Biochemist: The target is a RidA family protein from Flavobacterium, possibly just one domain of it: MIIFTQTVVVKTGNFKTLYISGQIGDGVDLEAQTITTFQNLKKQLSNCNATFKDVVKMNTYVVNFNPEIDLPIFRKVRKEFLGNENYAASTLVGVESLGRKEWLIEIEAIAVVE

The starting binder is a nanobody, numbered sequentially along its chain: QVQLQESGGGLVQAGGSLRLSCAVSGITVGDYDFYWYRQAPGKQRELVAIILSDGEPYYADSAKGRFTISRDNTKNTVYLQMDNLKPEDTAVYYCNAHNPKGSYWGQGTQVTVSS

The predicted pose of the binder on its target:
């Protein structure tokens, strides 16, 4: 039996650090999965009274990443959810596969709130 | 077997409204995310709107402020209300359901917006 926590909260003084498990979204293509992944990430943040402005680090994993095709899609969707402000340190890399063959993108994040 | 059947398309003048329906059988609409896509002749299919299983909507830029996605769990049906229609909204509209178990498509309904 495998049990995983969507978000682990670590308290230090007056701050909470949120370690948000990699989020996955449904959809037939990269655009739909990126959108639903960001929607799920927003829900994890909201459950801890946080927003994307509180995210300090994001790691994005895209299956068989093609920068010419996939990066514009990712950047468009990211802008829709995060706006033009760049609040977080960010890594985006290509991978061969994720935990299921139909998954095209996974995003994990670390946030800090008071 | 899972079936998605779109209806409600047709010919409408610019500025008018249409409500598309996606009648669903074989699965429960509340257990799936639902998507509306459209495809005009000679163009790639494009995303229009999403409704997540928990009811959260998303709209592409082309749809924001004019289109509303919704569902009725008692009728097992997903809707796309389209207001202030423009000629560039002319396309075949498809509903799609997706989760880890599978991806299902309807046959599409034609929307034609005349100027």

How does it sit?

Structural biologist: All structures and binding effects here are computed, and no binder has been made or tested. The nanobody's CDR2 lies along a target helix, with Ile50 and Leu52 against its Ile35, Thr36 and Gln39, and Asp54 and Glu56 paired with its Lys43. Binder Tyr58 reaches target Ile35, Glu80 and Phe81. The target's loop from Asp26 to Asp29 meets binder Tyr35, His98 and the framework residues Tyr37, Arg45 and Trp105.

Biochemist: The first trial combines p.Glu56Gly in CDR2 with p.Asn99Leu in CDR3. What happens?

Structural biologist: The modelled interface deteriorates. Glycine gives up the glutamate's salt bridge to target Lys43 and its packing on Gln39, while binder position 99 loses only a faint contact with target Asp26. The missing charge pair is the likelier cause, though the mutations aren't separated. The starting design remains the parent, the best so far, on which each trial builds.

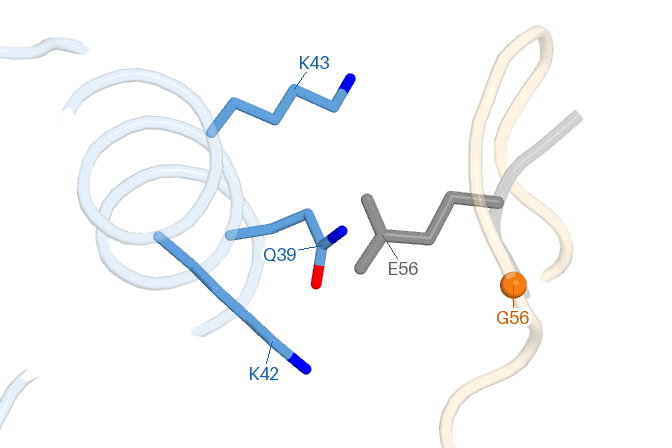
Mutation p.Glu56Gly near target Gln39, Lys42 and Lys43, with the old side chain gray, the new one orange and target residues blue. The close-ups each come from a single predicted structure, whose polar contacts are dashed; the text goes by what most predictions agree on, which may be fewer bonds.

Biochemist: What about p.Lys101Arg in CDR3?

Structural biologist: It is predicted to be harmful, so the lysine stays. Neither side chain touches the target consistently, and the contacts don't explain the result.

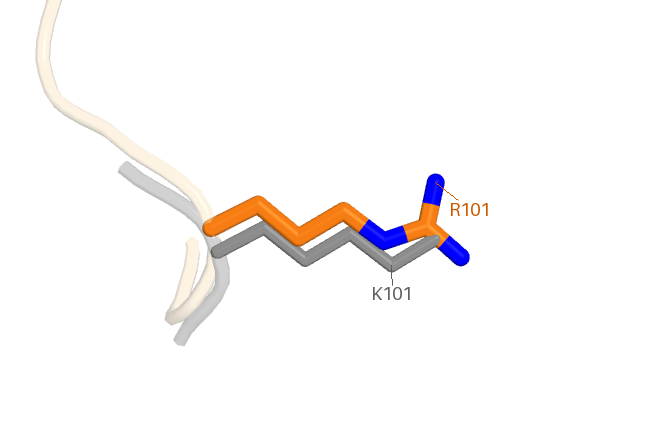
Mutation p.Lys101Arg, with no target residue close enough to draw.

Biochemist: And p.Glu56Asp, one methylene shorter?

Structural biologist: The modelled interface improves, and this becomes the parent. Aspartate keeps the salt bridge to target Lys43, now packs against that lysine too, and hydrogen-bonds to Gln39. The shorter chain seems to place its carboxylate better between the two, although binder Tyr37 loses a hydrogen bond to target Asp29.

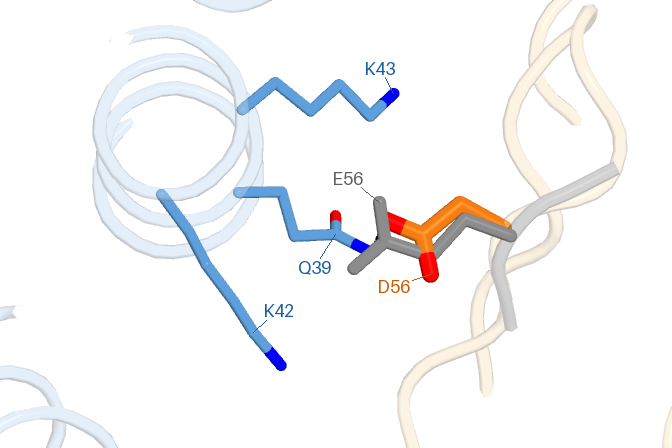
Mutation p.Glu56Asp beside target Gln39, Lys42 and Lys43.

Biochemist: How does p.Asp56Thr compare?

Structural biologist: It is predicted to destabilize the complex severely. Threonine is similar in size but uncharged and branched: it leaves target Lys43 and only grazes Gln39. Binder Ile50 and Leu52 also come off target Thr36, suggesting that the aspartate helps seat the surrounding CDR2. Asp56 is retained.

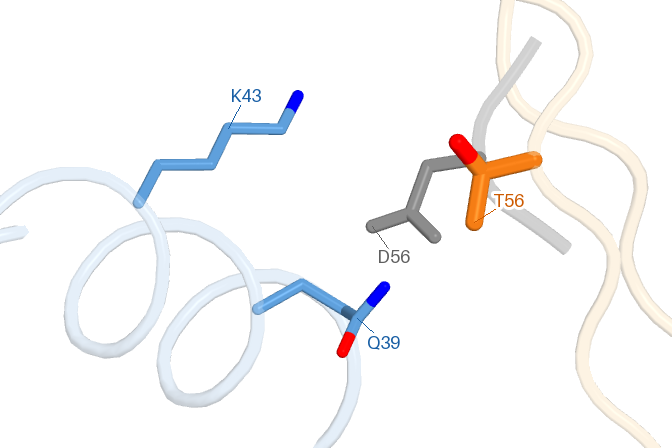
Mutation p.Asp56Thr with target Gln39 and Lys43.

Biochemist: Next come p.Tyr58Phe in CDR2 and p.Pro100Thr in CDR3.

Structural biologist: The pair is predicted to be harmless, but brings no gain and isn't kept. Phenylalanine still packs on target Ile35, Glu80 and Phe81, lacking only the hydroxyl that bonded to Glu80. That bond may be dispensable, or offset by a new salt bridge from binder Lys64 to the same glutamate. Threonine, like proline, only skims the target.

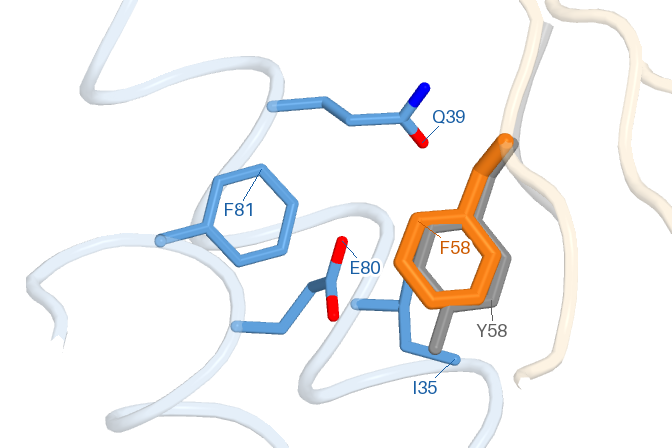
Mutation p.Tyr58Phe among target Ile35, Gln39, Glu80 and Phe81.

Biochemist: What do p.Tyr58Trp, p.His98Tyr and p.Pro100Arg do together?

Structural biologist: They are predicted to stabilize the complex, and all three enter the parent. Tryptophan covers the same target patch with a larger ring and still hydrogen-bonds to Glu80. Binder Tyr98 loses the histidine's bond to the target's Gly27 backbone in this model, but extends the packing from Gly27 and Val28 to Asp26. Binder Arg100 rests on target Trp103, despite a like charge nearby in the target's own Arg100. Broader packing plausibly helps, but no single mutation can take the credit.

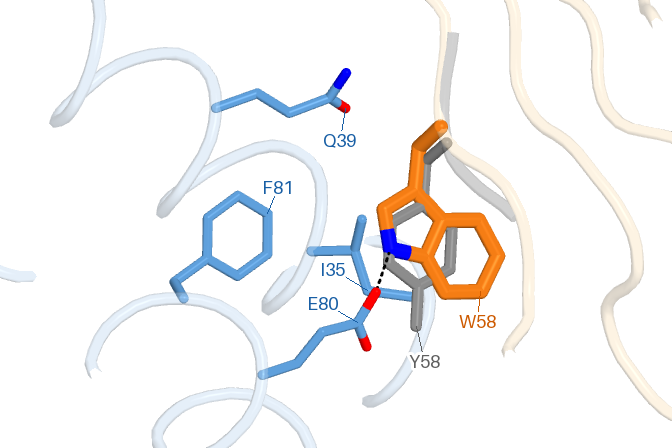
Mutation p.Tyr58Trp with target Ile35, Gln39, Glu80 and Phe81.

Biochemist: Then there are p.Asp54Thr, p.Asp56Asn and p.Tyr59Phe, all in CDR2.

Structural biologist: Here the modelled interface deteriorates, and the parent stands. Both salt bridges to target Lys43 disappear: binder Thr54 has no lasting contact, and Asn56 merely brushes target Gln39. Binder position 59 stays at the fringe of target Glu80. Asparagine has nearly the shape of aspartate, so lost charge is the natural suspect.

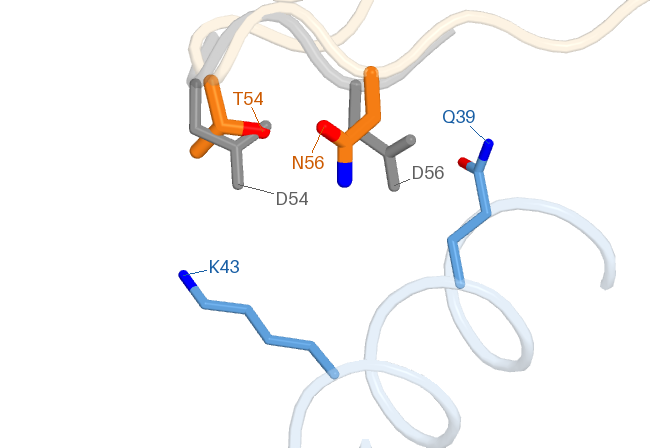
Mutations p.Asp56Asn and p.Asp54Thr near target Gln39 and Lys43.

Biochemist: Does p.Ser103Ala in CDR3 make a difference?

Structural biologist: The modelled interface is essentially unchanged, so serine stays. Either residue makes only glancing contact with target Val28, and the hydroxyl appears to contribute little.

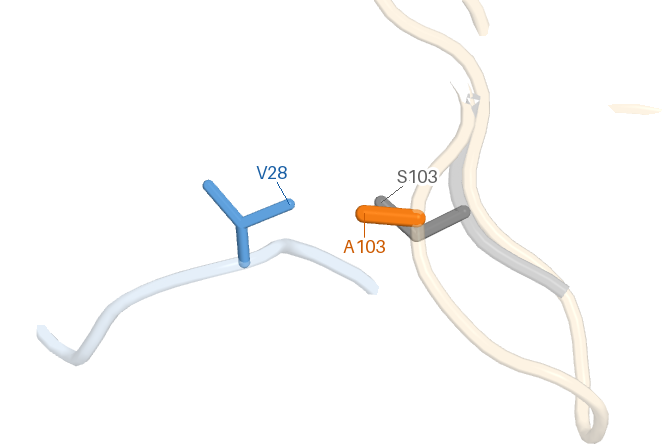
Mutation p.Ser103Ala next to target Val28.

Biochemist: And p.Ile50Leu in CDR2?

Structural biologist: That swap is predicted to be harmless, with no advantage over the parent, which keeps isoleucine. Both isomers pack on target Ile35 and Thr36, so this nonpolar contact apparently tolerates a shift in branching.

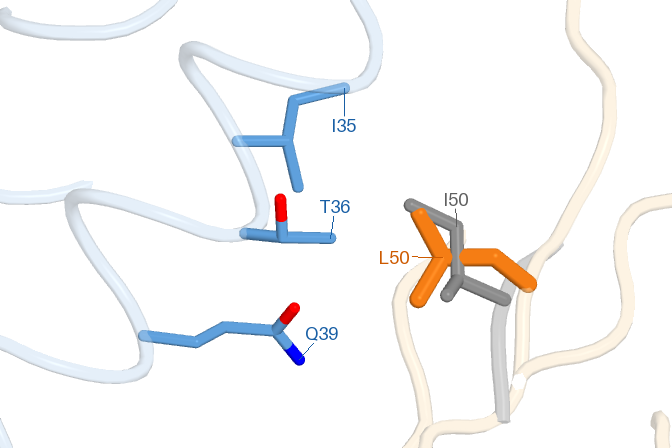
Mutation p.Ile50Leu against target Ile35, Thr36 and Gln39.

Biochemist: What follows from p.Tyr35Lys in CDR1?

Structural biologist: It is predicted to be very harmful and is dropped. The tyrosine packs on target Gly27 and Ala32 and hydrogen-bonds to the backbone of Asp26 and Gly27. With lysine, the nanobody can't be placed reliably, so there are no new contacts to describe. A flexible, charged chain is presumably a poor substitute for a rigid ring against such small residues.

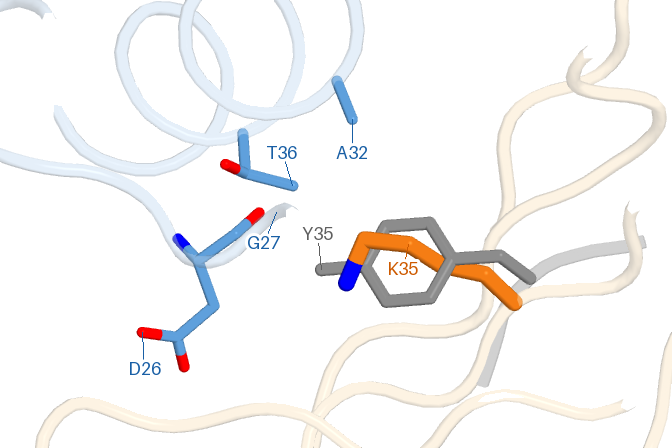
Mutation p.Tyr35Lys with target Asp26, Gly27, Ala32 and Thr36.

Biochemist: How does p.Asp56Gln fare?

Structural biologist: The modelled interface deteriorates, leaving the parent as it is. Glutamine packs on target Gln39, but the hydrogen bond to it is gone, along with the contacts to Lys43. Being polar seems insufficient here without the negative charge.

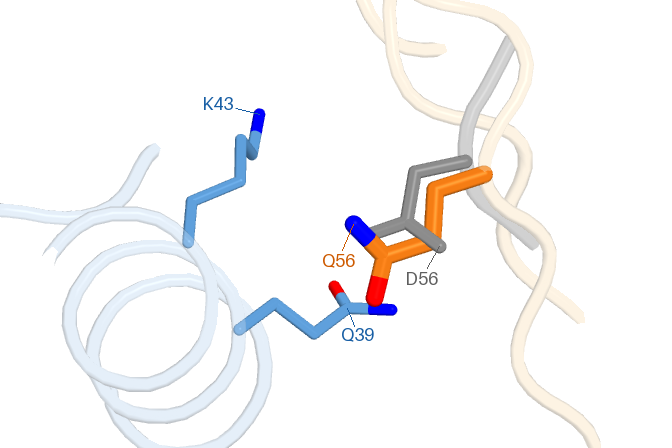
Mutation p.Asp56Gln beside target Gln39 and Lys43.

Biochemist: Take p.Asp33Tyr and p.Tyr35Glu in CDR1, with p.Leu52Glu in CDR2.

Structural biologist: The set is predicted to destabilize the complex greatly and is discarded; no dependable binding arrangement emerges. It removes binder Asp33's like-charge pairing with target Asp26, but also the Tyr35 ring and Leu52's packing on target Thr36 and Gln39. Glutamate at 35 would face an already acidic target loop. Losing that tyrosine could be enough, given the lysine result, so the other two mutations can't be judged.

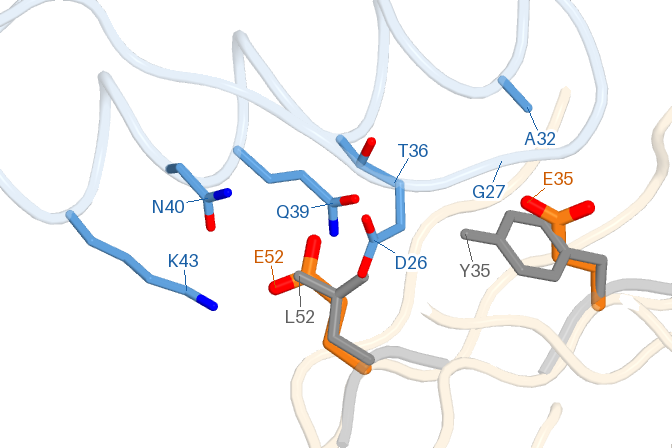
Mutations p.Tyr35Glu and p.Leu52Glu laid onto the parent's pose, with target Asp26, Gly27, Ala32, Thr36, Gln39, Asn40 and Lys43.

Biochemist: What about p.Asp56Tyr with p.Ser103Gln?

Structural biologist: The modelled interface deteriorates sharply, and neither is adopted. Tyrosine packs on target Gln39 and finds a hydrogen bond to Lys42, but abandons Lys43. Binder Gln103 stays as peripheral to target Val28 as the serine was. Position 56 is thus the probable culprit, with the new bond apparently no replacement for the salt bridge.

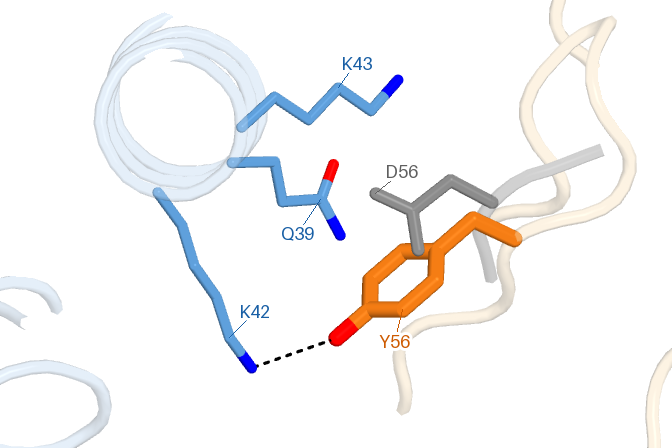
Mutation p.Asp56Tyr among target Gln39, Lys42 and Lys43.

Biochemist: And the neighbouring pair p.Asp56Gly and p.Pro57Tyr?

Structural biologist: Those are predicted to be harmful, so the parent carries on. Binder position 57 keeps its hydrogen bond to target Gln39, which uses the backbone. Glycine, however, holds none of the aspartate's contacts, and binder Ile50 and Leu52 lose packing on the target helix. Replacing a rigid proline beside a new glycine may also loosen the loop.

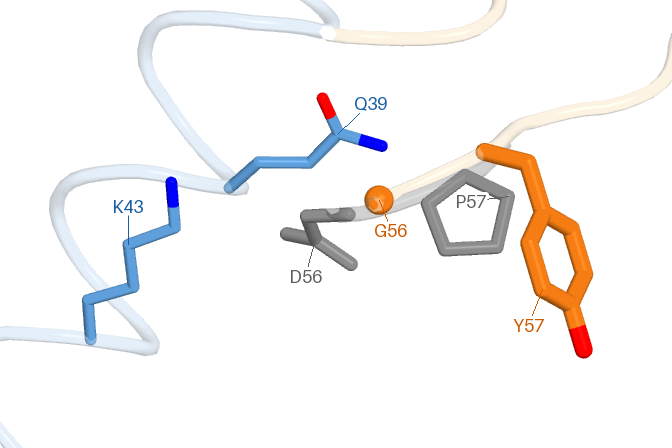
Mutations p.Asp56Gly and p.Pro57Tyr near target Gln39 and Lys43.

Biochemist: Now p.Val29Phe in CDR1, together with p.Leu52Gln.

Structural biologist: The modelled interface improves, making this the new parent. Glutamine preserves the leucine's packing on target Thr36 and Gln39, while its amide adds hydrogen bonds to Asn40 and Lys43. That suits a polar stretch of helix and probably explains the gain. Binder position 29 has no persistent target contact before or after, though an indirect effect can't be excluded.

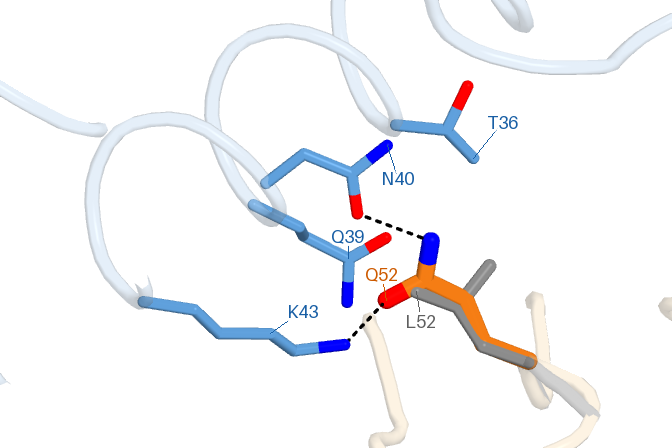
Mutation p.Leu52Gln with target Thr36, Gln39, Asn40 and Lys43.

Biochemist: What happens with p.Gln52Glu and p.Trp58Ile?

Structural biologist: They are predicted to destabilize the complex badly and aren't kept. The nanobody's placement becomes too uncertain to read contacts from. Glutamate lacks the amide that can donate a hydrogen bond to target Asn40, and it adds a third acid beside binder Asp54 and Asp56. Isoleucine probably can't span target Ile35, Glu80 and Phe81 as a ring does. Either could be responsible.

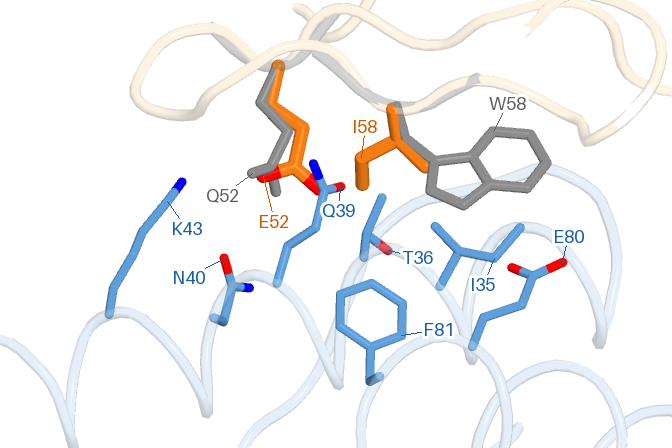
Mutations p.Gln52Glu and p.Trp58Ile laid onto the parent's pose, with target Ile35, Thr36, Gln39, Asn40, Lys43, Glu80 and Phe81.

Biochemist: Which design comes out best overall?

Structural biologist: The one carrying p.Val29Phe, p.Leu52Gln, p.Glu56Asp, p.Tyr58Trp, p.His98Tyr and p.Pro100Arg: QVQLQESGGGLVQAGGSLRLSCAVSGITFGDYDFYWYRQAPGKQRELVAIIQSDGDPWYADSAKGRFTISRDNTKNTVYLQMDNLKPEDTAVYYCNAYNRKGSYWGQGTQVTVSS

Its modelled interface is greatly improved over the start and is predicted with confidence. In this model, binder Tyr98 also hydrogen-bonds to the target's Gly27 backbone.

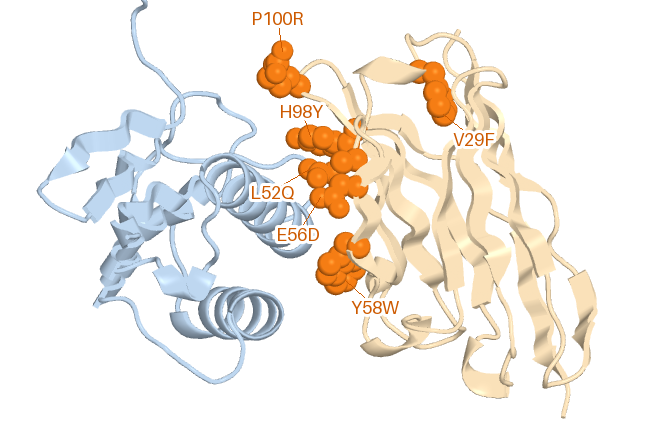
The whole final complex, with the target pale blue, the binder pale orange and side chains that differ from the start as orange spheres.

Biochemist: So what does this target want from a binder?

Structural biologist: Around target Gln39 and Lys43, the predictions favor a short acid at binder position 56, supported by Asp54 and a neutral amide at 52 that both packs and hydrogen-bonds. Against target Ile35 and Thr36, either isoleucine or leucine serves at binder position 50. They favor an aromatic ring at binder position 58, over target Ile35, Glu80 and Phe81, with tryptophan in the best design. On the target's loop around Gly27, they favor keeping binder Tyr35, with Tyr98 alongside.

They argue against neutral residues at binder position 56 and charged ones at 35. Glutamate at 52 and isoleucine at 58 are suspect too, though each appears only alongside other mutations. Even away from the contacts, a conservative swap can carry a predicted cost, as arginine at binder position 101 shows.